Engineer: Which surface of the target does the binder cover?

Analyst: A patch of strands and loops, mixing hydrophobic and charged side chains, on a DUF2187 domain-containing protein from Bacillaceae. Every structure and binding effect here comes from prediction, with none measured in a laboratory.

Engineer: The target sequence is: MEAIILLTNTEEPKVKIAELGDVVKFERKEMDLQGVVVKATENSVIVDLKVMPNYQSTEIENYITVVNHKKYTIVAKRKK

The starting nanobody, numbered sequentially rather than by an antibody scheme, is: QVQLQESGGGLVQAGGSLRLSCAVSGSISDDLSEGWYRQAPGKQREFVASIYELGLTVYRDSVKGRFTISRDNAKNTVYLQMNSLKPEDTAVYYCNADEIKDDDHVYTENYWGQGTQVTVSS

Structure prediction before any mutation:
């Protein structure tokens, strides 16, 4: 029975991988940050923080940063 | 070093159109993103539009459908086509570029132009 086969296959929890243009959130230095995915690699996304409408510049460095796929959640998908 | 020079600002009546240009020159790595920001008197600089290597574009919600960012790679020039202009679009518009570098870690070098005034009269 196909359902039994699926139940007997042990898989790690699936990592949701963001695509170009998705909005992700992640924690950095005890801050909750959001940004737009502008590039994806095998293990990570590169995220632009300064394009978010609620961006508050308290530091002007590193507006673009790298987030491992296991370290963010997708909060909005790009509209095609 | 990357250098940015804006042009195309001016005075226009509400409902009109302008096209801003940003000429990009200097030593450029492969990973460069460009964008437009604006600042009205007494307000913080705000994001308007950006364009990335693979053609992704991002817009501030209040300009979606009215503004279009584009890039002419042959001319190393980024454009902002502004249609259906409103008085609230009045600001100094700045071209911005971020050079994405990946040595031991990913970081950016950030560049700004001098700005071009856009004034929209009612």
């Amino acid at each position: 029975m196909e359902a039994i086969i699926l139940l007997t296959n042990t898989e790690e929890p699936k990592v949701k991988i963001a695509e170009l243009g998705d909005v992700v959130k992640f924690e950095r230095k005890e801050m909750d940050l959001q940004g737009v995915v502008v590039k994806a690699t095998e293990n990570s996304v590169i995220v632009d923080l300064k394009v978010m409408p609620n961006y508050q510049s308290t530091e002007i460095e590193n507006y673009i940063t790298v987030v491992n796929h296991k370290k963010y959640t997708i909060v909005a998908k790009r509209k095609k | 070093q990357v250098q940015l020079q804006e042009s195309g600002g001016g005075l226009v009546q509400a409902g009109g159109s302008l096209r801003l240009s940003c000429a990009v020159s200097g030593s450029i790595s492969d990973d460069l993103s460009e964008g437009w920001y604006r600042q009205a008197p007494g307000k913080q600089r705000e994001f308007v539009a950006s364009i990335y290597e693979l053609g992704l574009t991002v817009y501030r919600d209040s300009v979606k459908g009215r503004f279009t960012i584009s890039r002419d790679n042959a001319k190393n020039t980024v454009y902002l086509q502004m249609n259906s202009l409103k008085p609230e679009d009045t600001a100094v518009y700045y071209c911005n570029a971020d050079e994405i570098k990946d040595d031991d870690h990913v970081y950016t070098e950030n560049y700004w132009g001098q700005g071009t005034q856009v004034t929209v009269s009612s």

Each mutant changes the baseline, our best binder so far. Does D98L+D103E affect binding?

Analyst: It seems to: predicted binding improves, making this the baseline. In CDR3, D98 pairs with target K50 but sits near the like-charged D48. Leucine gives up both and rests against target Y63 and I64. The longer E103 reaches target K39 for a salt bridge that D103 lacks. Either change could help, and the pose shifts too, bringing binder D30 and L32 against K39.

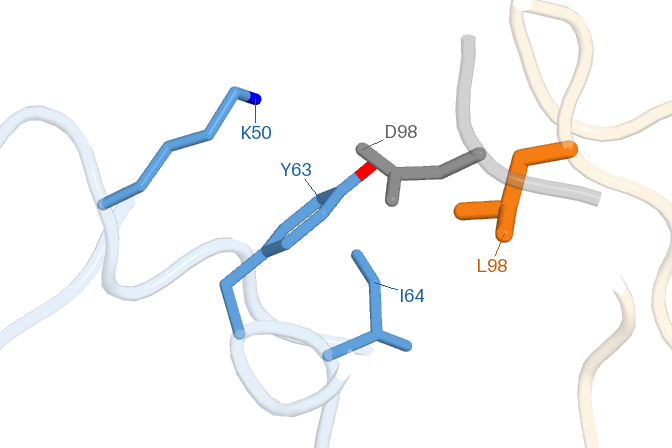
D98L beside target K50, Y63 and I64, with the old side chain gray, the new one orange and target residues blue. Only one of the repeated predictions is pictured each time, with dashes for its possible hydrogen bonds; only those that persist from model to model count as bonds in the text.

Engineer: How does Y52W+E53Y affect the favourability of binding?

Analyst: It drops sharply in the prediction, which finds no reliable pose. In CDR2, Y52 lies against target V38 and hydrogen-bonds to D48, while E53 touches target L20. Tryptophan lacks that hydroxyl, and both replacements add bulk that may not fit.

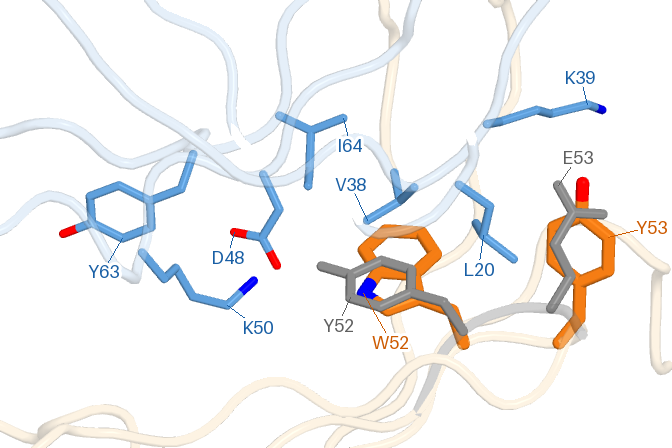
Y52W+E53Y, with target residues including L20, V38 and D48.

Engineer: Is E53D+I100F likely to be harmful?

Analyst: Yes, predicted binding weakens. The shorter D53 only grazes target L20. In CDR3, F100 meets target I46 more fully than isoleucine does, but binder L32, F47 and L98 lose contact with target V38, V51 and Y63, respectively. Those losses may outweigh the gain.

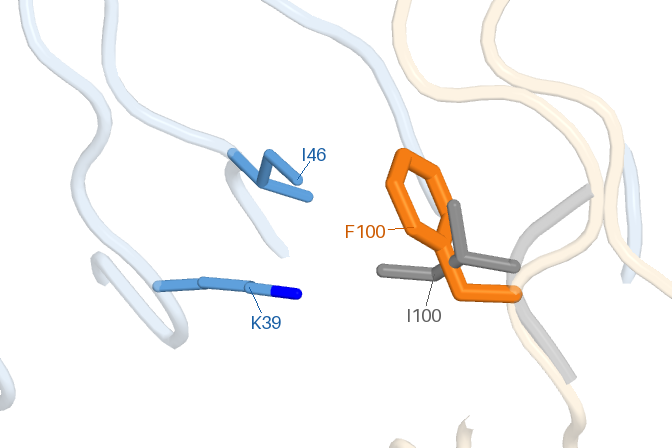
I100F beside target K39 and I46.

Engineer: True or false: D30Q+L56F would outperform the baseline.

Analyst: False, it is predicted to underperform. Neutral Q30 in CDR1 gives up the salt bridge to target K39. In CDR2, F56 keeps target G21 and R78 but trades V38 for L20 and V36. Either change could be responsible.

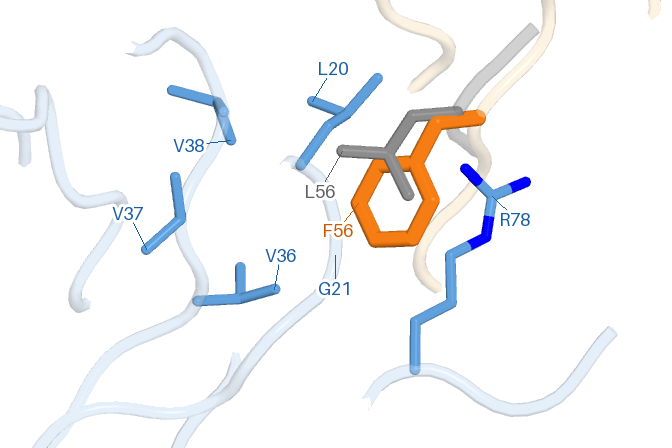
L56F among target L20, G21, V36, V38 and R78.

Engineer: Rate L32E+L98I as positive, negative or null for affinity.

Analyst: Strongly negative, most likely, with no dependable pose computed. L32 in CDR1 covers target V38, K39 and I64, a largely greasy spot where a charge may be costly to bury. Isoleucine branches nearer the backbone than L98 and may fit target Y63 and I64 less well.

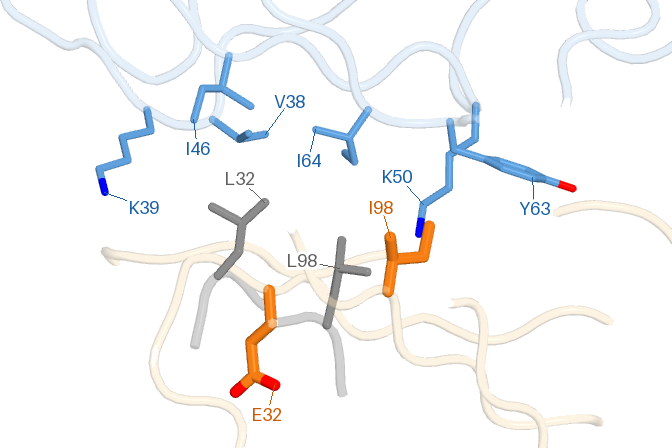
L32E+L98I, with target residues including V38, K39, Y63 and I64.

Engineer: True or false: K101L+V106G strengthens binding.

Analyst: True, predicted binding improves, and both CDR3 changes join the baseline. Position 101 has no stable contact either way. V106 lies along target I64, T65 and V66, whereas glycine only skims that area, and binder T108 regains a contact with I64 that the starting design has. Glycine may let the loop settle differently, but the contacts don't fully explain the gain.

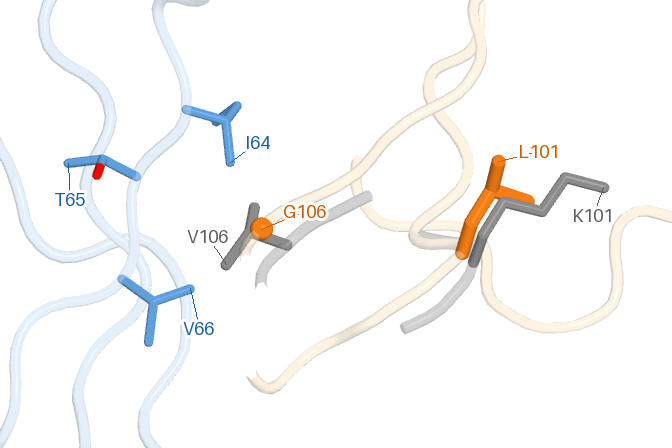
V106G beside target I64, T65 and V66.

Engineer: Does Y52L+L98E affect binding?

Analyst: It seems to: predicted binding weakens greatly, leaving no trustworthy pose. Leucine cannot make the hydrogen bonds Y52 now has with target D48 and K50. E98 also returns an acid to the hydrophobic site by target Y63 and I64.

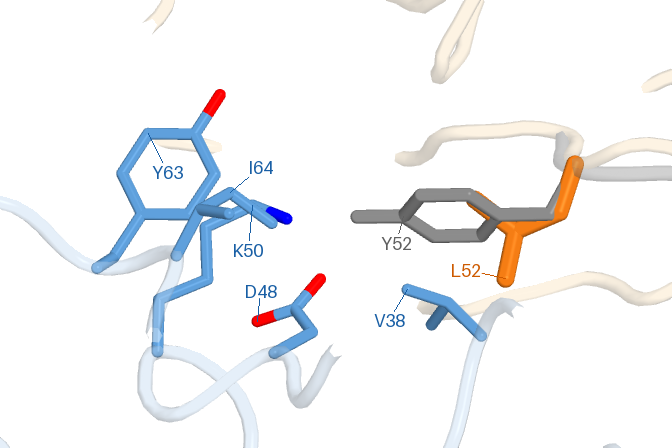
Y52L laid onto the baseline pose, with target residues including V38, D48 and K50.

Engineer: What does D30M+Y52D do to the favourability of binding?

Analyst: The computed favourability falls steeply, and the pose is uncertain. Methionine cannot form a salt bridge with target K39. Aspartate at 52 removes the ring from target V38 and could repel D48.

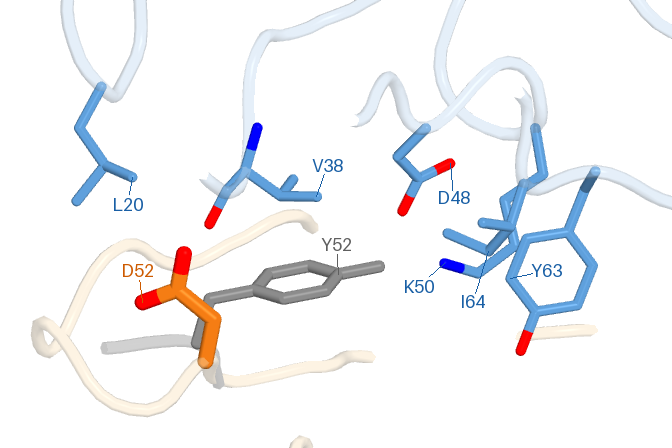
Y52D laid onto the baseline pose, with target residues including V38, D48 and K50.

Engineer: Is Y52T+T108I likely to hurt?

Analyst: Yes, it is predicted to hurt badly, with no convincing placement of the binder. Threonine keeps a hydroxyl at 52 but is probably too short to reach target D48. In CDR3, I108 adds bulk where threonine meets target I64, and its share is unknown.

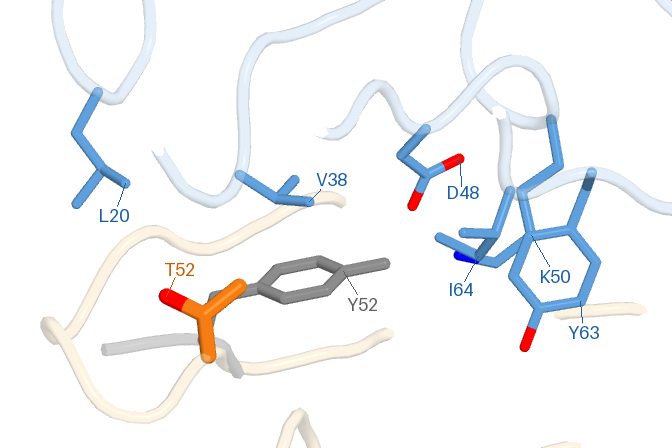
Y52T laid onto the baseline pose, with target residues including V38, D48 and K50.

Engineer: True or false: Y52W+E103D would beat the baseline.

Analyst: False, it is expected to fall far short. W52 touches target V38 and I64 but loses the hydrogen bonds to D48 and K50, suggesting that a ring alone is insufficient. D103 keeps the bridge to target K39. Binder D31 replaces D30 at that lysine, and L32 comes away from both K39 and I64.

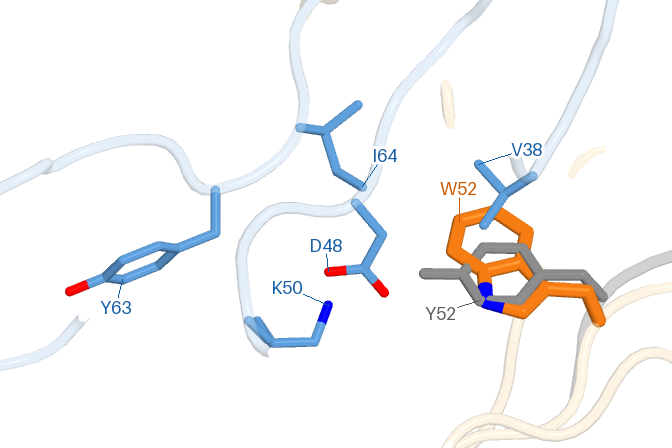
Y52W, with target residues including V38, D48, K50 and I64.

Engineer: How would you rate E103D+G106S for affinity?

Analyst: Strongly negative, by the prediction. The pose shifts, neither new residue holds a contact, and binder T108 leaves target I64. The bridge from 103 to target K39 goes too. Aspartate makes it in the previous mutant, so shorter reach cannot be the whole explanation.

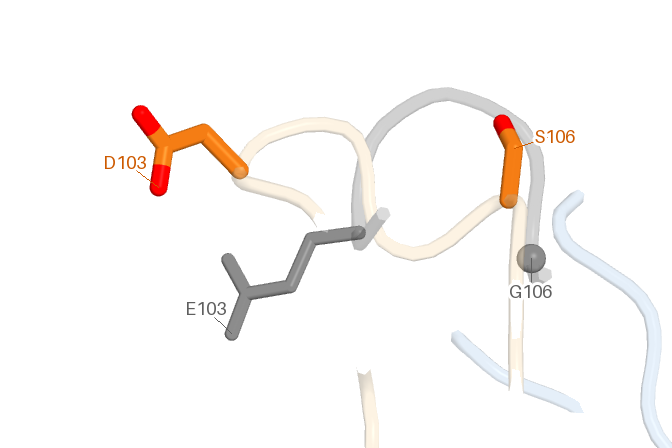
E103D+G106S, with the old binder laid onto the new pose and no target residue close enough to draw.

Engineer: True or false: D30V+N110D tightens binding.

Analyst: False; modelled binding gets weaker. V30 loses the bridge to target K39, though binder E53 picks one up. In CDR3, D110 hydrogen-bonds to target Y63, which asparagine only brushes. With these compensating contacts, the cause of the decline is unclear.

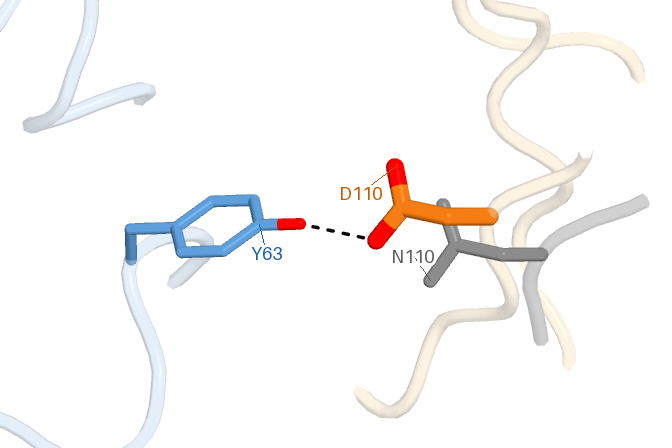
N110D beside target Y63.

Engineer: Tell me whether L54Y+E103W affects binding.

Analyst: It appears to: predicted binding weakens. Y54 in CDR2 stays against target L20, but binder L56 loses L20 and R78. W103 covers target K39 and I46 without pairing with the lysine's charge, and binder D30's bridge goes too. A new bridge from binder E53 to K39 apparently doesn't compensate.

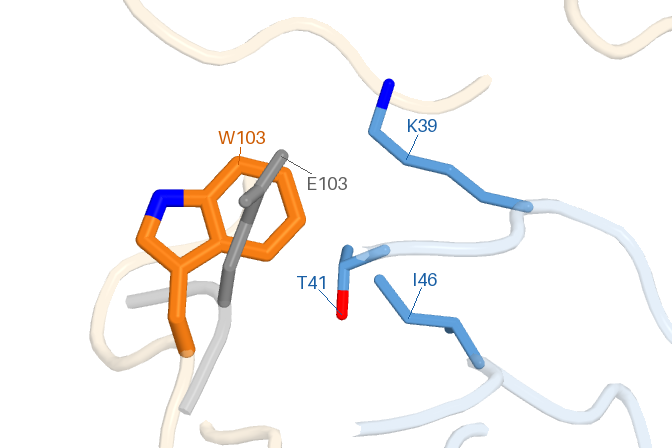
E103W beside target K39, T41 and I46.

Engineer: How does the favourability of binding respond to G55I+G106R?

Analyst: It goes far down in the prediction, and the binder adopts a different pose. G55 in CDR2 lightly touches target R78, while I55 holds no contact. R106 leaves the target's I64 area for a backbone-to-backbone hydrogen bond with K29. Large side chains may not fit these glycine sites in the baseline pose.

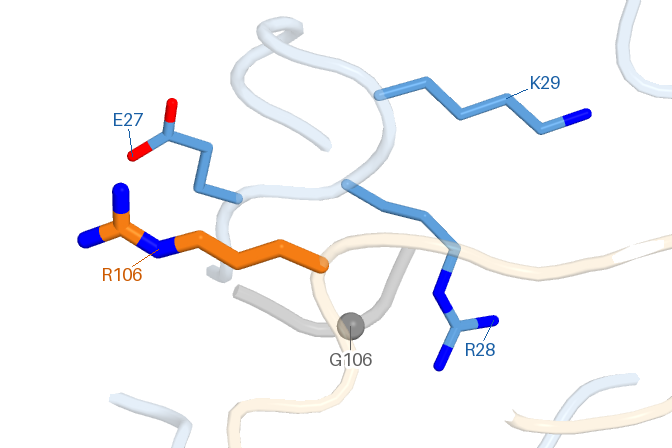
G106R near target E27, R28 and K29, with the old binder laid onto the new pose.

Engineer: Is V58L+N110H likely to be harmful?

Analyst: No, it is predicted to be beneficial and becomes the baseline. In CDR2, V58 touches only target V51, while the longer leucine also reaches V36 and D48. H110 rests against target E61 and Y63 and hydrogen-bonds to the E61 backbone. Binder W112 also bonds to E61, and I100 and E103 settle against target I46. The broader coverage plausibly outweighs losing binder D30's bridge to K39.

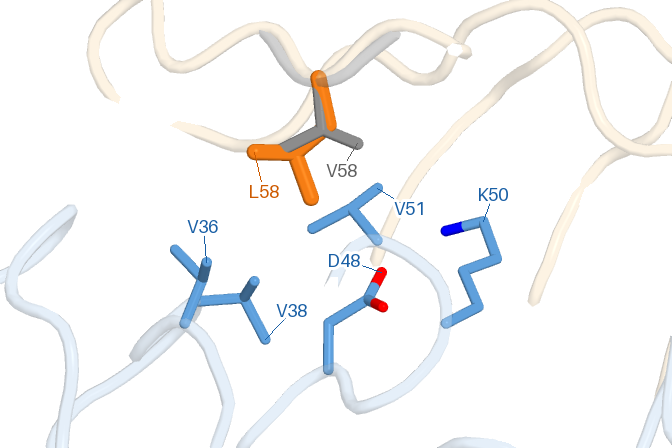
V58L, with target residues including V36, D48 and V51.

Engineer: True or false: E34L+E109R would outperform this baseline.

Analyst: False, the two are predicted to roughly tie, so the baseline stays. Neither 34 in CDR1 nor 109 in CDR3 has a lasting target contact before or after, which may explain the tolerance. Binder L32 gains target V38 without evident benefit.

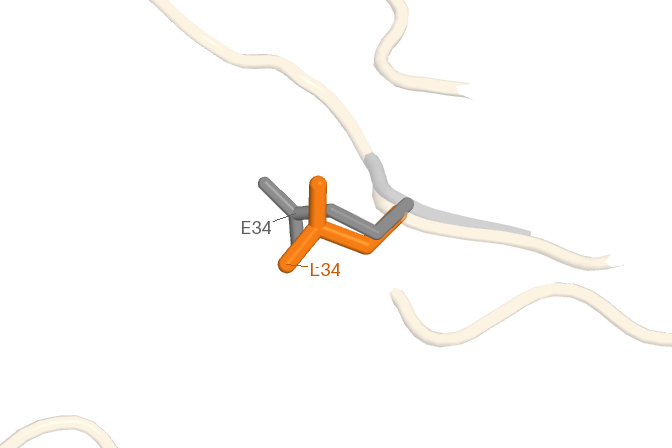
E34L, with no target residue close enough to draw.

Engineer: Is Y52R+L58P positive, negative or null for affinity?

Analyst: Heavily negative, most likely, as no credible pose is predicted. Arginine could in principle pair with target D48, but it lacks the aromatic ring that lies on V38. Proline removes leucine's reach to target V36, D48 and V51, and may distort the binder's backbone.

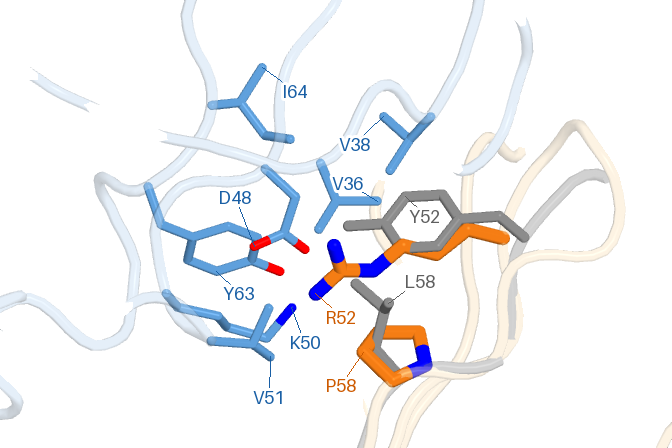
Y52R+L58P laid onto the baseline pose, with target residues including V36, V38, D48 and V51.

Engineer: True or false: G55L+Y59F strengthens binding.

Analyst: False; predicted binding gets weaker. L55 reaches target L20 and R78, but its neighbour L54 loses both L20 and a backbone hydrogen bond to R78, so the leucine may simply displace it. Also in CDR2, F59 loses tyrosine's faint touch on target V51, and binder L32 leaves target I64.

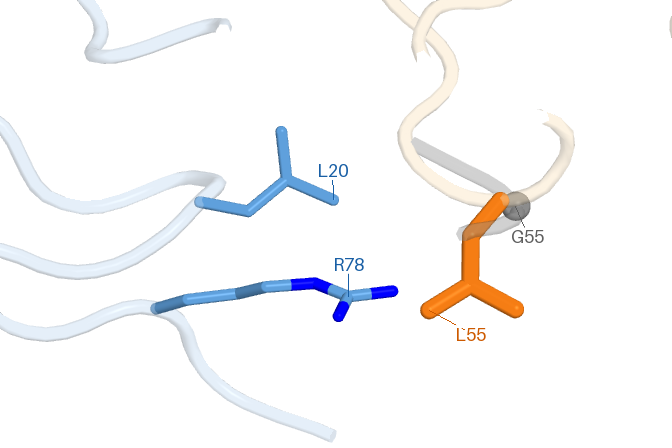
G55L beside target L20 and R78.

Engineer: Does G55D+G106S affect binding?

Analyst: It seems to: computed binding weakens. D55 merely grazes target R78, forming no salt bridge, while S106 gains contact with target I64, T65 and V66. The contacts don't explain the loss, though the loops may need glycine's backbone freedom.

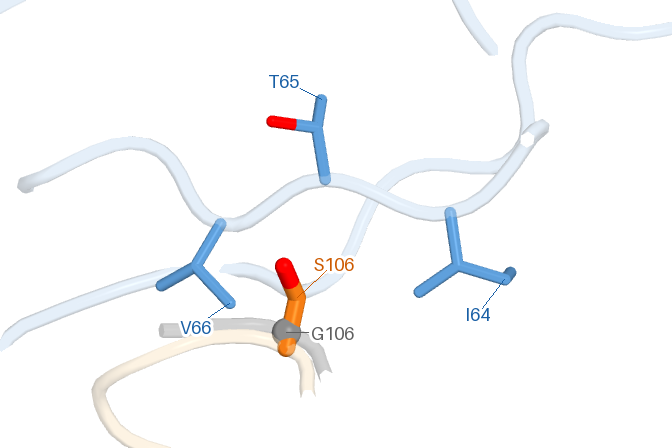
G106S beside target I64, T65 and V66.

Engineer: Which design is best overall?

Analyst: The one carrying V58L+D98L+K101L+D103E+V106G+N110H, predicted to bind far better than the start, with a confidently modelled interface.

Its sequence is: QVQLQESGGGLVQAGGSLRLSCAVSGSISDDLSEGWYRQAPGKQREFVASIYELGLTLYRDSVKGRFTISRDNAKNTVYLQMNSLKPEDTAVYYCNALEILDEDHGYTEHYWGQGTQVTVSS

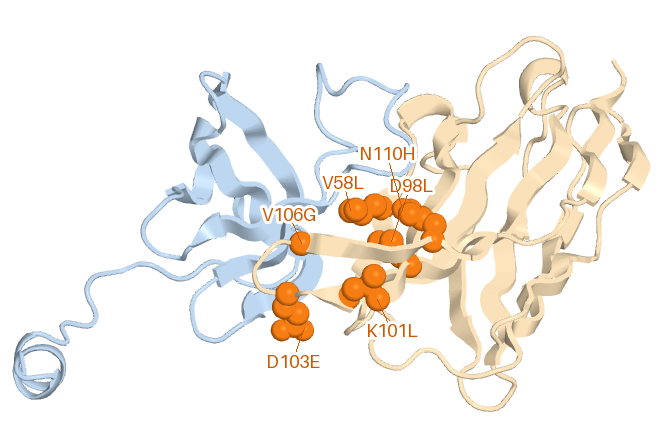
The final complex, with the target pale blue, the binder pale orange and side chains that differ from the start as orange spheres.

Engineer: What does this target want from a binder?

Analyst: The predictions favour tyrosine at binder position 52, its ring on target V38 and its hydroxyl bonded to D48. Every mutant replacing it fares far worse, though each carries a second change. Around it they favour leucines: 32 against target K39 and I64, 54 and 56 at L20 and R78, 58 across V36, D48 and V51, and 98 against Y63 and I64.

Polar partners complete the modelled interface: binder E103 for target K39, and H110 and framework W112 for E61. Framework F47 also covers target K50 and V51.

The predictions favour keeping glycine at 55 and 106, and avoiding acids at the hydrophobic sites 32 and 98, proline at 58, and added aromatic bulk at 53, 54, 56, 100 and 103. Because the changes come in pairs, these preferences are inferences, but several mutants show that a new local contact can accompany weaker predicted binding overall.